Biochemist: The target is the transcriptional activator HlyU from Rhodospirillales: MSFFSKIFGLSSMDKEKAKPKDEPVMYEGYAIVPSPDKAESGQWRLSGYIKKLGENPDDPEMERFFLRADTFPSREEAVEFTVRKGRQIIDEQGKRLFVDGEPTGRA

The starting antibody Fv, numbered sequentially along each chain, is: VH: EVQLVESGGGLVQPGGSLRLSCAASGFTISRYAMSWVRQAPGKGLEWVSVISARGRTNYADSVKGRFTISRHNSKNTLYLQMNSLRAEDTAVYYCARGHPVLKVWGQGTTVTVSS VL: DIVMTQSPSFLSASVGDRVTITCRASQGSEDMFVAWYQQKPGKAPKLLIYAADILDSGVPSRFSGSGSGTEFTLTISSLQPEDFATYYCQQADLGLTSTFGQGTKLEIK

Backbone model:
Amino acid sequence: MSFFSKIFGLSSMDKEKAKPKDEPVMYEGYAIVPSPDKAESGQWRLSGYIKKLGENPDDPEMERFFLRADTFPSREEAVEFTVRKGRQIIDEQGKRLFVDGEPTGRA
Amino acid sequence: EVQLVESGGGLVQPGGSLRLSCAASGFTISRYAMSWVRQAPGKGLEWVSVISARGRTNYADSVKGRFTISRHNSKNTLYLQMNSLRAEDTAVYYCARGHPVLKVWGQGTTVTVSS
Amino acid sequence: DIVMTQSPSFLSASVGDRVTITCRASQGSEDMFVAWYQQKPGKAPKLLIYAADILDSGVPSRFSGSGSGTEFTLTISSLQPEDFATYYCQQADLGLTSTFGQGTKLEIK
Repeated sequence: MSFFSKIFGLSSMDKEKAKPKDEPVMYEGYAIVPSPDKAESGQWRLSGYIKKLGENPDDPEMERFFLRADTFPSREEAVEFTVRKGRQIIDEQGKRLFVDGEPTGRA
Repeated sequence: EVQLVESGGGLVQPGGSLRLSCAASGFTISRYAMSWVRQAPGKGLEWVSVISARGRTNYADSVKGRFTISRHNSKNTLYLQMNSLRAEDTAVYYCARGHPVLKVWGQGTTVTVSS
Repeated sequence: DIVMTQSPSFLSASVGDRVTITCRASQGSEDMFVAWYQQKPGKAPKLLIYAADILDSGVPSRFSGSGSGTEFTLTISSLQPEDFATYYCQQADLGLTSTFGQGTKLEIK
């Protein structure tokens, strides 16, 4: 079960940020979670997480954050390119991505 | 702030037993694989044992059947129970956080097995 | 068991020199990872490089690693006086095994 949450309690507000959070994209046994960040320019930065999910409740979840300088005029474009970059990172790193055993880190 | 402190080393006769402790601070021990590595006087490093975050264990062939790695999660402490000790077990014993990579090391505790 | 063989066993060099230490694994696998450690007399080992070529946080950039399969190297691009130490390679397997090389003692002239 992925960590996807709906926004509740904001039904009376029509804000762009009230949209549902992006759904994780599963790739090669990892989860890519887009999380584009809005820059001061008003554009959206390429950023997100790659997660190695625990198989049972006692196994630790690990994650790696990635951020790139690329920016996009729409959040939807930033999400698309974040997923592409996430797949590329997984293709290049594979099992090395989590080899140090740290709960968090950068990719 | 992350620290590992070994204790329980000392002098023991061949055939004896000793339990080493490794107190962890600054992190939750059950979230990581934990390892023991030893170094005999004037010699190189020798991997001894590992316990994974899930509690799976493994041992170097030289200690298999004699040593037992374990942990006490509420005490945040790793243990190495050493039985049927031999002269060749004489070493400084380090605990380390991680597997396959040993990122954080303790200062070591000395075990001497001698008549 | 995988045997890690380091060469040379002893190395003497001057400040400013480029130093290369080699480690050879008796066999390799997709689940095997190689790390390098520095140990100074009377101290615990310190991680330098993991996964063959990733520099650990806080380690000077003059240290680098390379290699794949069964052959791995540690390079110090410009040797400093504080680099006098013994260096160990380590293979570790996701199946919970590990072995160290025998070590390389680096002496500064």

Every structure here, and every gain, loss or unchanged result, is computed rather than measured.

In the first round, does heavy-chain R97W leave binding intact?

Structural biologist: No, it is predicted to impair binding severely. In the parent sequence, this CDR-H3 arginine forms a salt bridge with target E102. With tryptophan, the antibody has no reliable placement on the target, probably because a bulky, neutral ring cannot replace that charge pair.

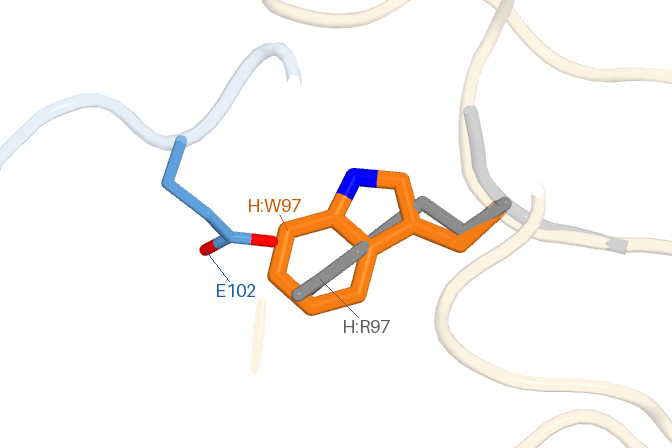
Heavy-chain R97W overlaid on the parent pose near target E102, with the old side chain gray, the new one orange and the target blue. Here and below, any dashes link polar atoms that lie close in one sampled model; only those that persist from model to model count as bonds in the text.

Biochemist: Does heavy-chain V101R with light-chain A51E make a better binder?

Structural biologist: No, a much poorer one is predicted. The valine rests against target V99 and D100, while the alanine touches target R96 and shares a backbone hydrogen bond with it. The variant's binding mode is uncertain. Long, charged side chains may crowd these spots, but neither swap can be blamed alone.

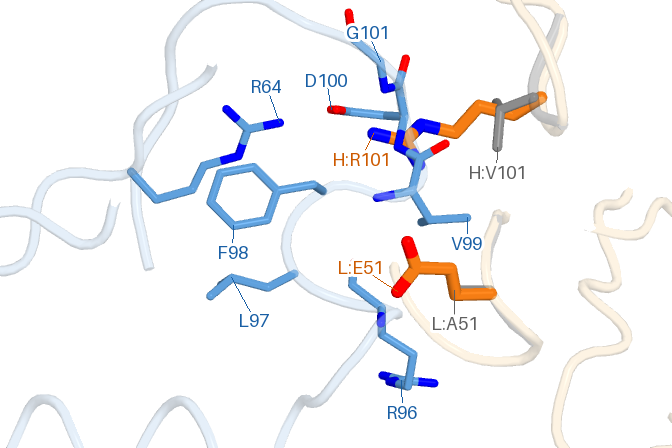
Heavy-chain V101R and light-chain A51E overlaid on the parent pose, with target R64 and R96 through G101.

Biochemist: Is light-chain A51S likely to strengthen binding?

Structural biologist: No, it is predicted to be neutral. Serine also hydrogen-bonds to target R96, suggesting that either small residue suits this CDR-L2 position. The parent sequence keeps alanine.

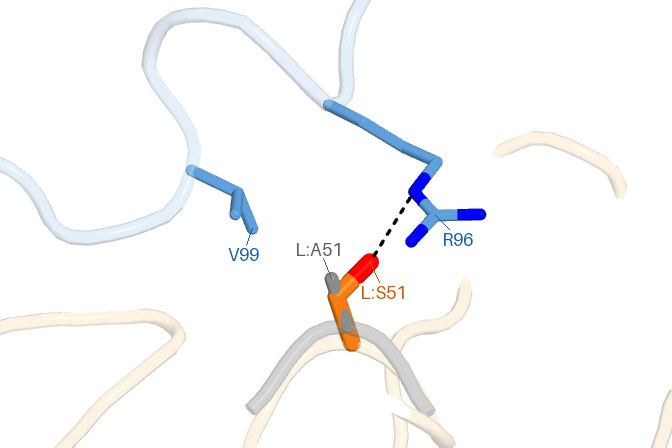
Light-chain A51S beside target R96 and V99.

Biochemist: Would you expect light-chain D53R to help engage the target?

Structural biologist: No, I would expect it to hinder engagement greatly. This CDR-L2 aspartate makes a salt bridge with target R96. Reversing the charge presumably turns attraction into repulsion, and no convincing complex emerges.

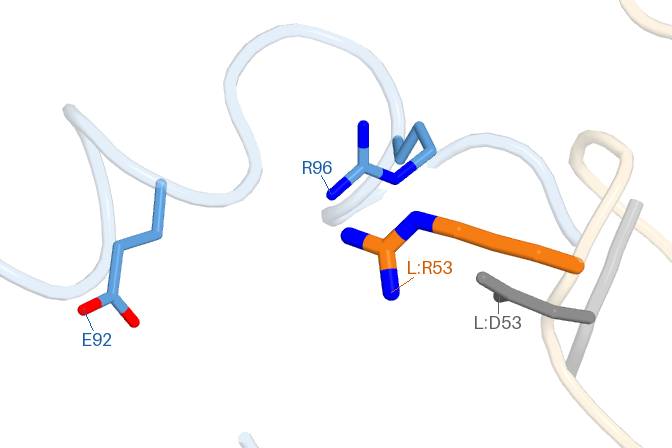
Light-chain D53R with target E92 and R96.

Biochemist: Heavy-chain V101W would impair recognition of the target. True?

Structural biologist: True, predicted recognition falls sharply. The valine's fit against target V99 and D100 gives way to an uncertain pose. Both tryptophan and the earlier arginine are much larger, so space here may be limited, though only this round isolates the position.

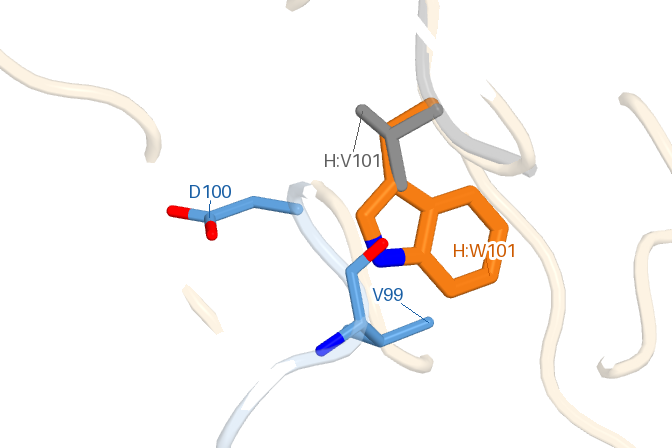
Heavy-chain V101W overlaid on the parent pose beside target V99 and D100.

Biochemist: Does light-chain D56H leave binding intact?

Structural biologist: Yes, and it improves predicted binding, so it joins the parent sequence. Neither residue at this CDR-L2 position contacts the target consistently. Elsewhere, heavy-chain K103 gains a salt bridge with target E102, and light-chain A51 loses its packing against target R96. The benefit may be indirect; the contacts do not show how it arises.

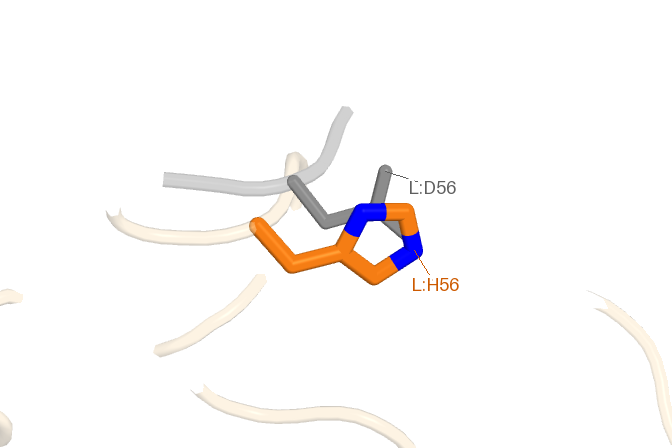
Light-chain D56H, with no target residue near enough to draw.

Biochemist: Is the heavy-chain K103Y version a better binder than this new parent sequence?

Structural biologist: No, it is modelled as far poorer. The CDR-H3 lysine lies against target D100 and E102, forming salt bridges with them. Tyrosine offers this acidic patch no positive charge, which may explain why the variant cannot be placed with confidence.

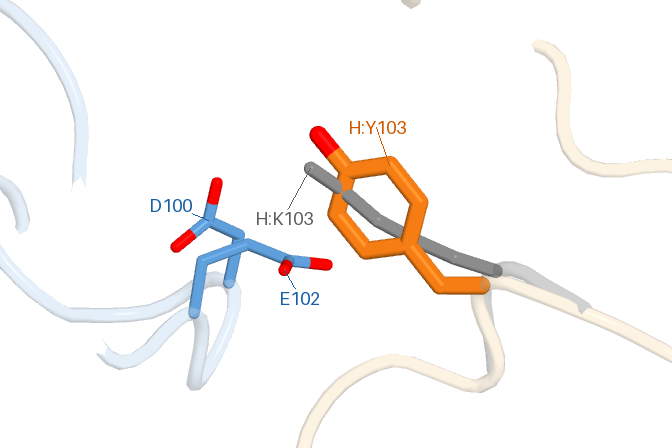
Heavy-chain K103Y overlaid on the parent pose near target D100 and E102.

Biochemist: Are heavy-chain A53W and light-chain E30W together likely to strengthen binding?

Structural biologist: No, they are predicted to weaken it greatly. The alanine sits against target P60, and the glutamate only grazes target K95. With the tryptophans, no dependable pose remains. Crowding at target P60 is plausible, but the swaps' effects cannot be separated.

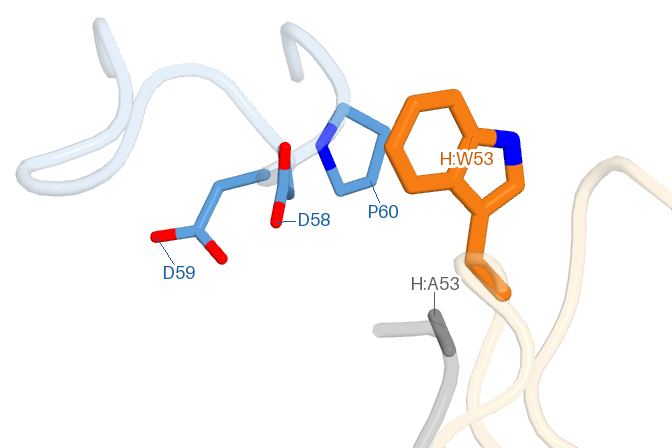
Heavy-chain A53W with target D58, D59 and P60.

Biochemist: Would you expect heavy-chain Y32S to help engagement?

Structural biologist: No, computed engagement suffers badly. This CDR-H1 tyrosine hydrogen-bonds to target E102 and presses against target E102 and P103. Serine keeps a hydroxyl but probably lacks the reach and surface the ring provides, and the complex becomes ill-defined.

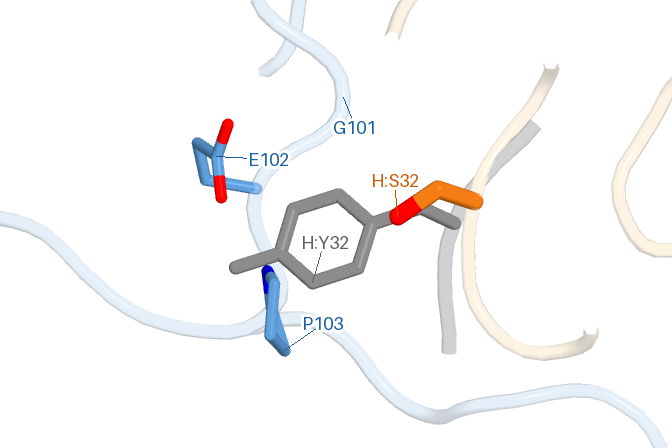
Heavy-chain Y32S beside target G101, E102 and P103.

Biochemist: Heavy-chain K103Q would impair recognition. True?

Structural biologist: True, predicted recognition drops, though less than with tyrosine. Glutamine is polar and flexible but cannot make lysine's salt bridges with target D100 and E102, and its pose is also unreliable. Both replacements point to a need for positive charge.

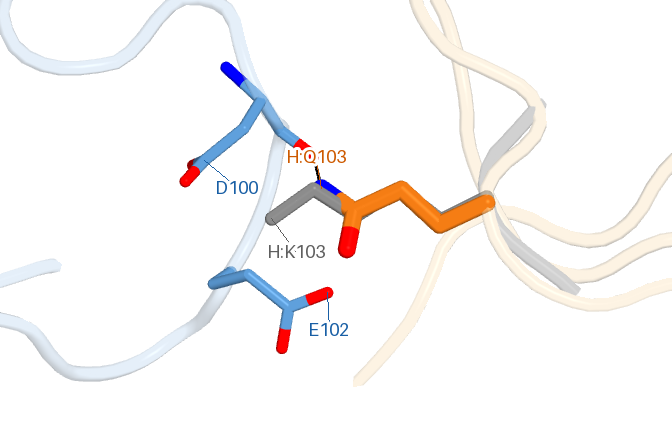
Heavy-chain K103Q with target D100 and E102.

Biochemist: Do light-chain E30P and Y50G leave binding intact?

Structural biologist: No, predicted binding is heavily impaired, with no trustworthy arrangement of the complex. The glutamate merely brushes target K95, whereas the framework tyrosine lies against target V99 and D100. Losing the ring could be costly, but proline might also distort CDR-L1.

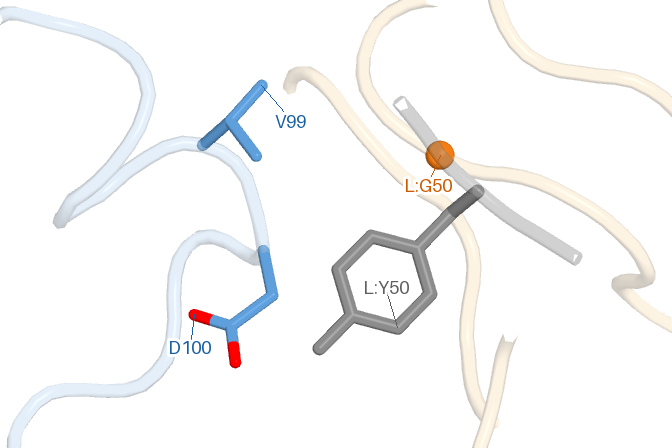
Light-chain Y50G near target V99 and D100.

Biochemist: Does combining heavy-chain R54L and R97E give a better binder?

Structural biologist: No, the prediction is a far poorer one, without a clear pose. Heavy-chain R54 normally pairs with target D59, and heavy-chain R97 with target E102. The swaps remove those positive charges, and the new glutamate may repel target E102. Their individual shares are unknown.

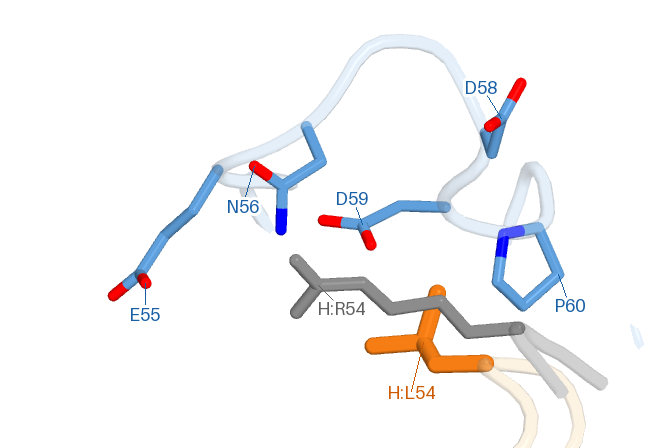
Heavy-chain R54L with target E55, N56, D58, D59 and P60.

Biochemist: Is heavy-chain R54G likely to strengthen binding?

Structural biologist: Yes, stronger binding is predicted, and the swap is carried forward. Glycine gives up the salt bridge with target D59 and only skims target D58, D59 and P60, but neighbouring heavy-chain R56 takes over that bridge. Glycine may give CDR-H2 room to rearrange. Arginine here seems dispensable, which casts suspicion on heavy-chain R97E in the previous round without clearing the leucine.

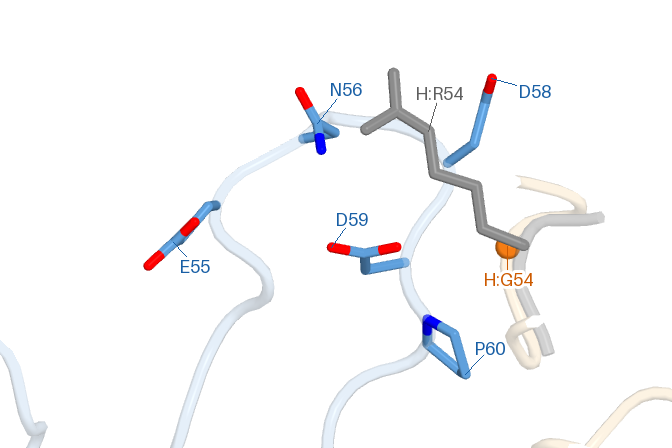
Heavy-chain R54G with target E55, N56, D58, D59 and P60.

Biochemist: Would you expect light-chain D31A to help the antibody engage?

Structural biologist: No, it is expected to hinder engagement severely. The CDR-L1 aspartate forms a salt bridge with target K95, while alanine makes no lasting contact. That charge pair appears to be an important anchor.

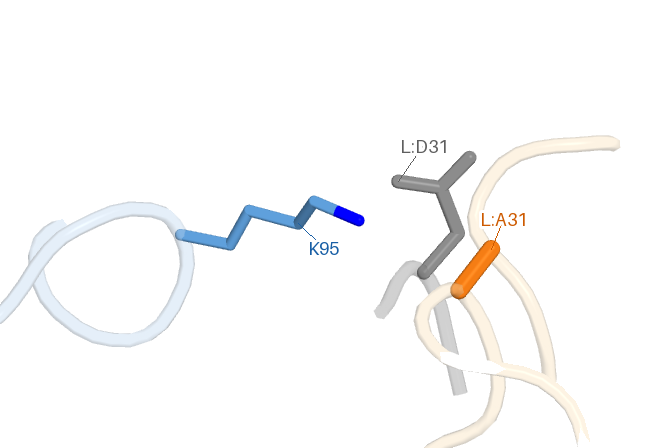
Light-chain D31A beside target K95.

Biochemist: Heavy-chain P100G with light-chain L94E would impair recognition. True?

Structural biologist: Not true; predicted recognition improves, and both enter the parent sequence. Glycine loses proline's contact with target V99. In CDR-L3, glutamate keeps leucine's packing against target K95 and adds salt bridges with target K52 and K95. Matching those lysines is a plausible explanation, but neither swap appears alone, so the credit cannot be assigned.

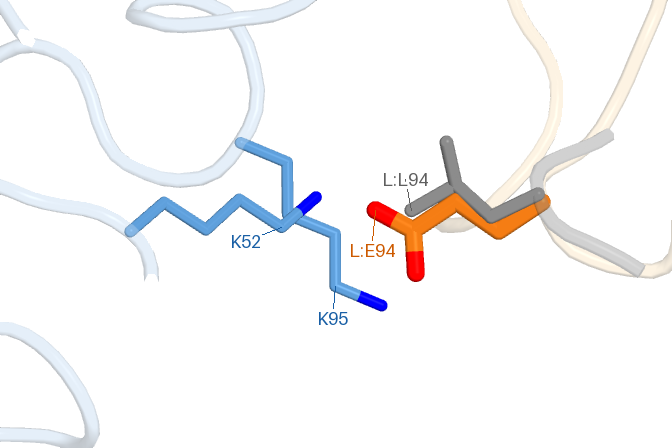
Light-chain L94E with target K52 and K95.

Biochemist: Which design is best overall?

Structural biologist: The one carrying heavy-chain R54G and P100G with light-chain D56H and L94E: VH: EVQLVESGGGLVQPGGSLRLSCAASGFTISRYAMSWVRQAPGKGLEWVSVISAGGRTNYADSVKGRFTISRHNSKNTLYLQMNSLRAEDTAVYYCARGHGVLKVWGQGTTVTVSS VL: DIVMTQSPSFLSASVGDRVTITCRASQGSEDMFVAWYQQKPGKAPKLLIYAADILHSGVPSRFSGSGSGTEFTLTISSLQPEDFATYYCQQADEGLTSTFGQGTKLEIK

It is predicted to bind far better than the starting antibody, with moderate confidence in its modelled interface.

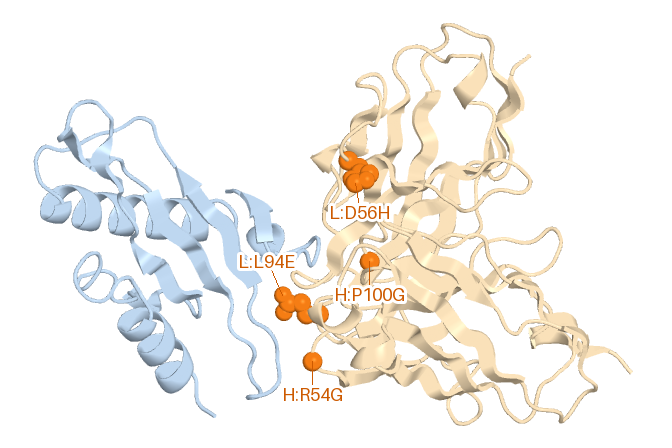
The final complex, with the target pale blue, the antibody pale orange and the changed side chains as orange spheres.

Biochemist: What does this target want from a binder?

Structural biologist: The predictions favor complementary charges. The heavy chain supplies positive side chains: heavy-chain R97 for target E102, heavy-chain K103 for target D100 and E102, and heavy-chain R56 for target D59. The light chain supplies negative ones: light-chain D31 and D53 for the target's helical K95 and R96 respectively, and light-chain E94 for target K52 and K95.

They also favor keeping aromatic rings: heavy-chain Y32 against target E102 and P103, and light-chain F33 and Y50 around target V99, although light-chain F33 is supported only by its contacts. Compact residues seem to suit heavy-chain V101 and A53 and light-chain A51, while glycine does well at heavy-chain position 54.

The predictions argue against enlarging those compact residues, stripping away the rings, or neutralizing or reversing a paired charge, unless a neighbour can take over its salt bridge.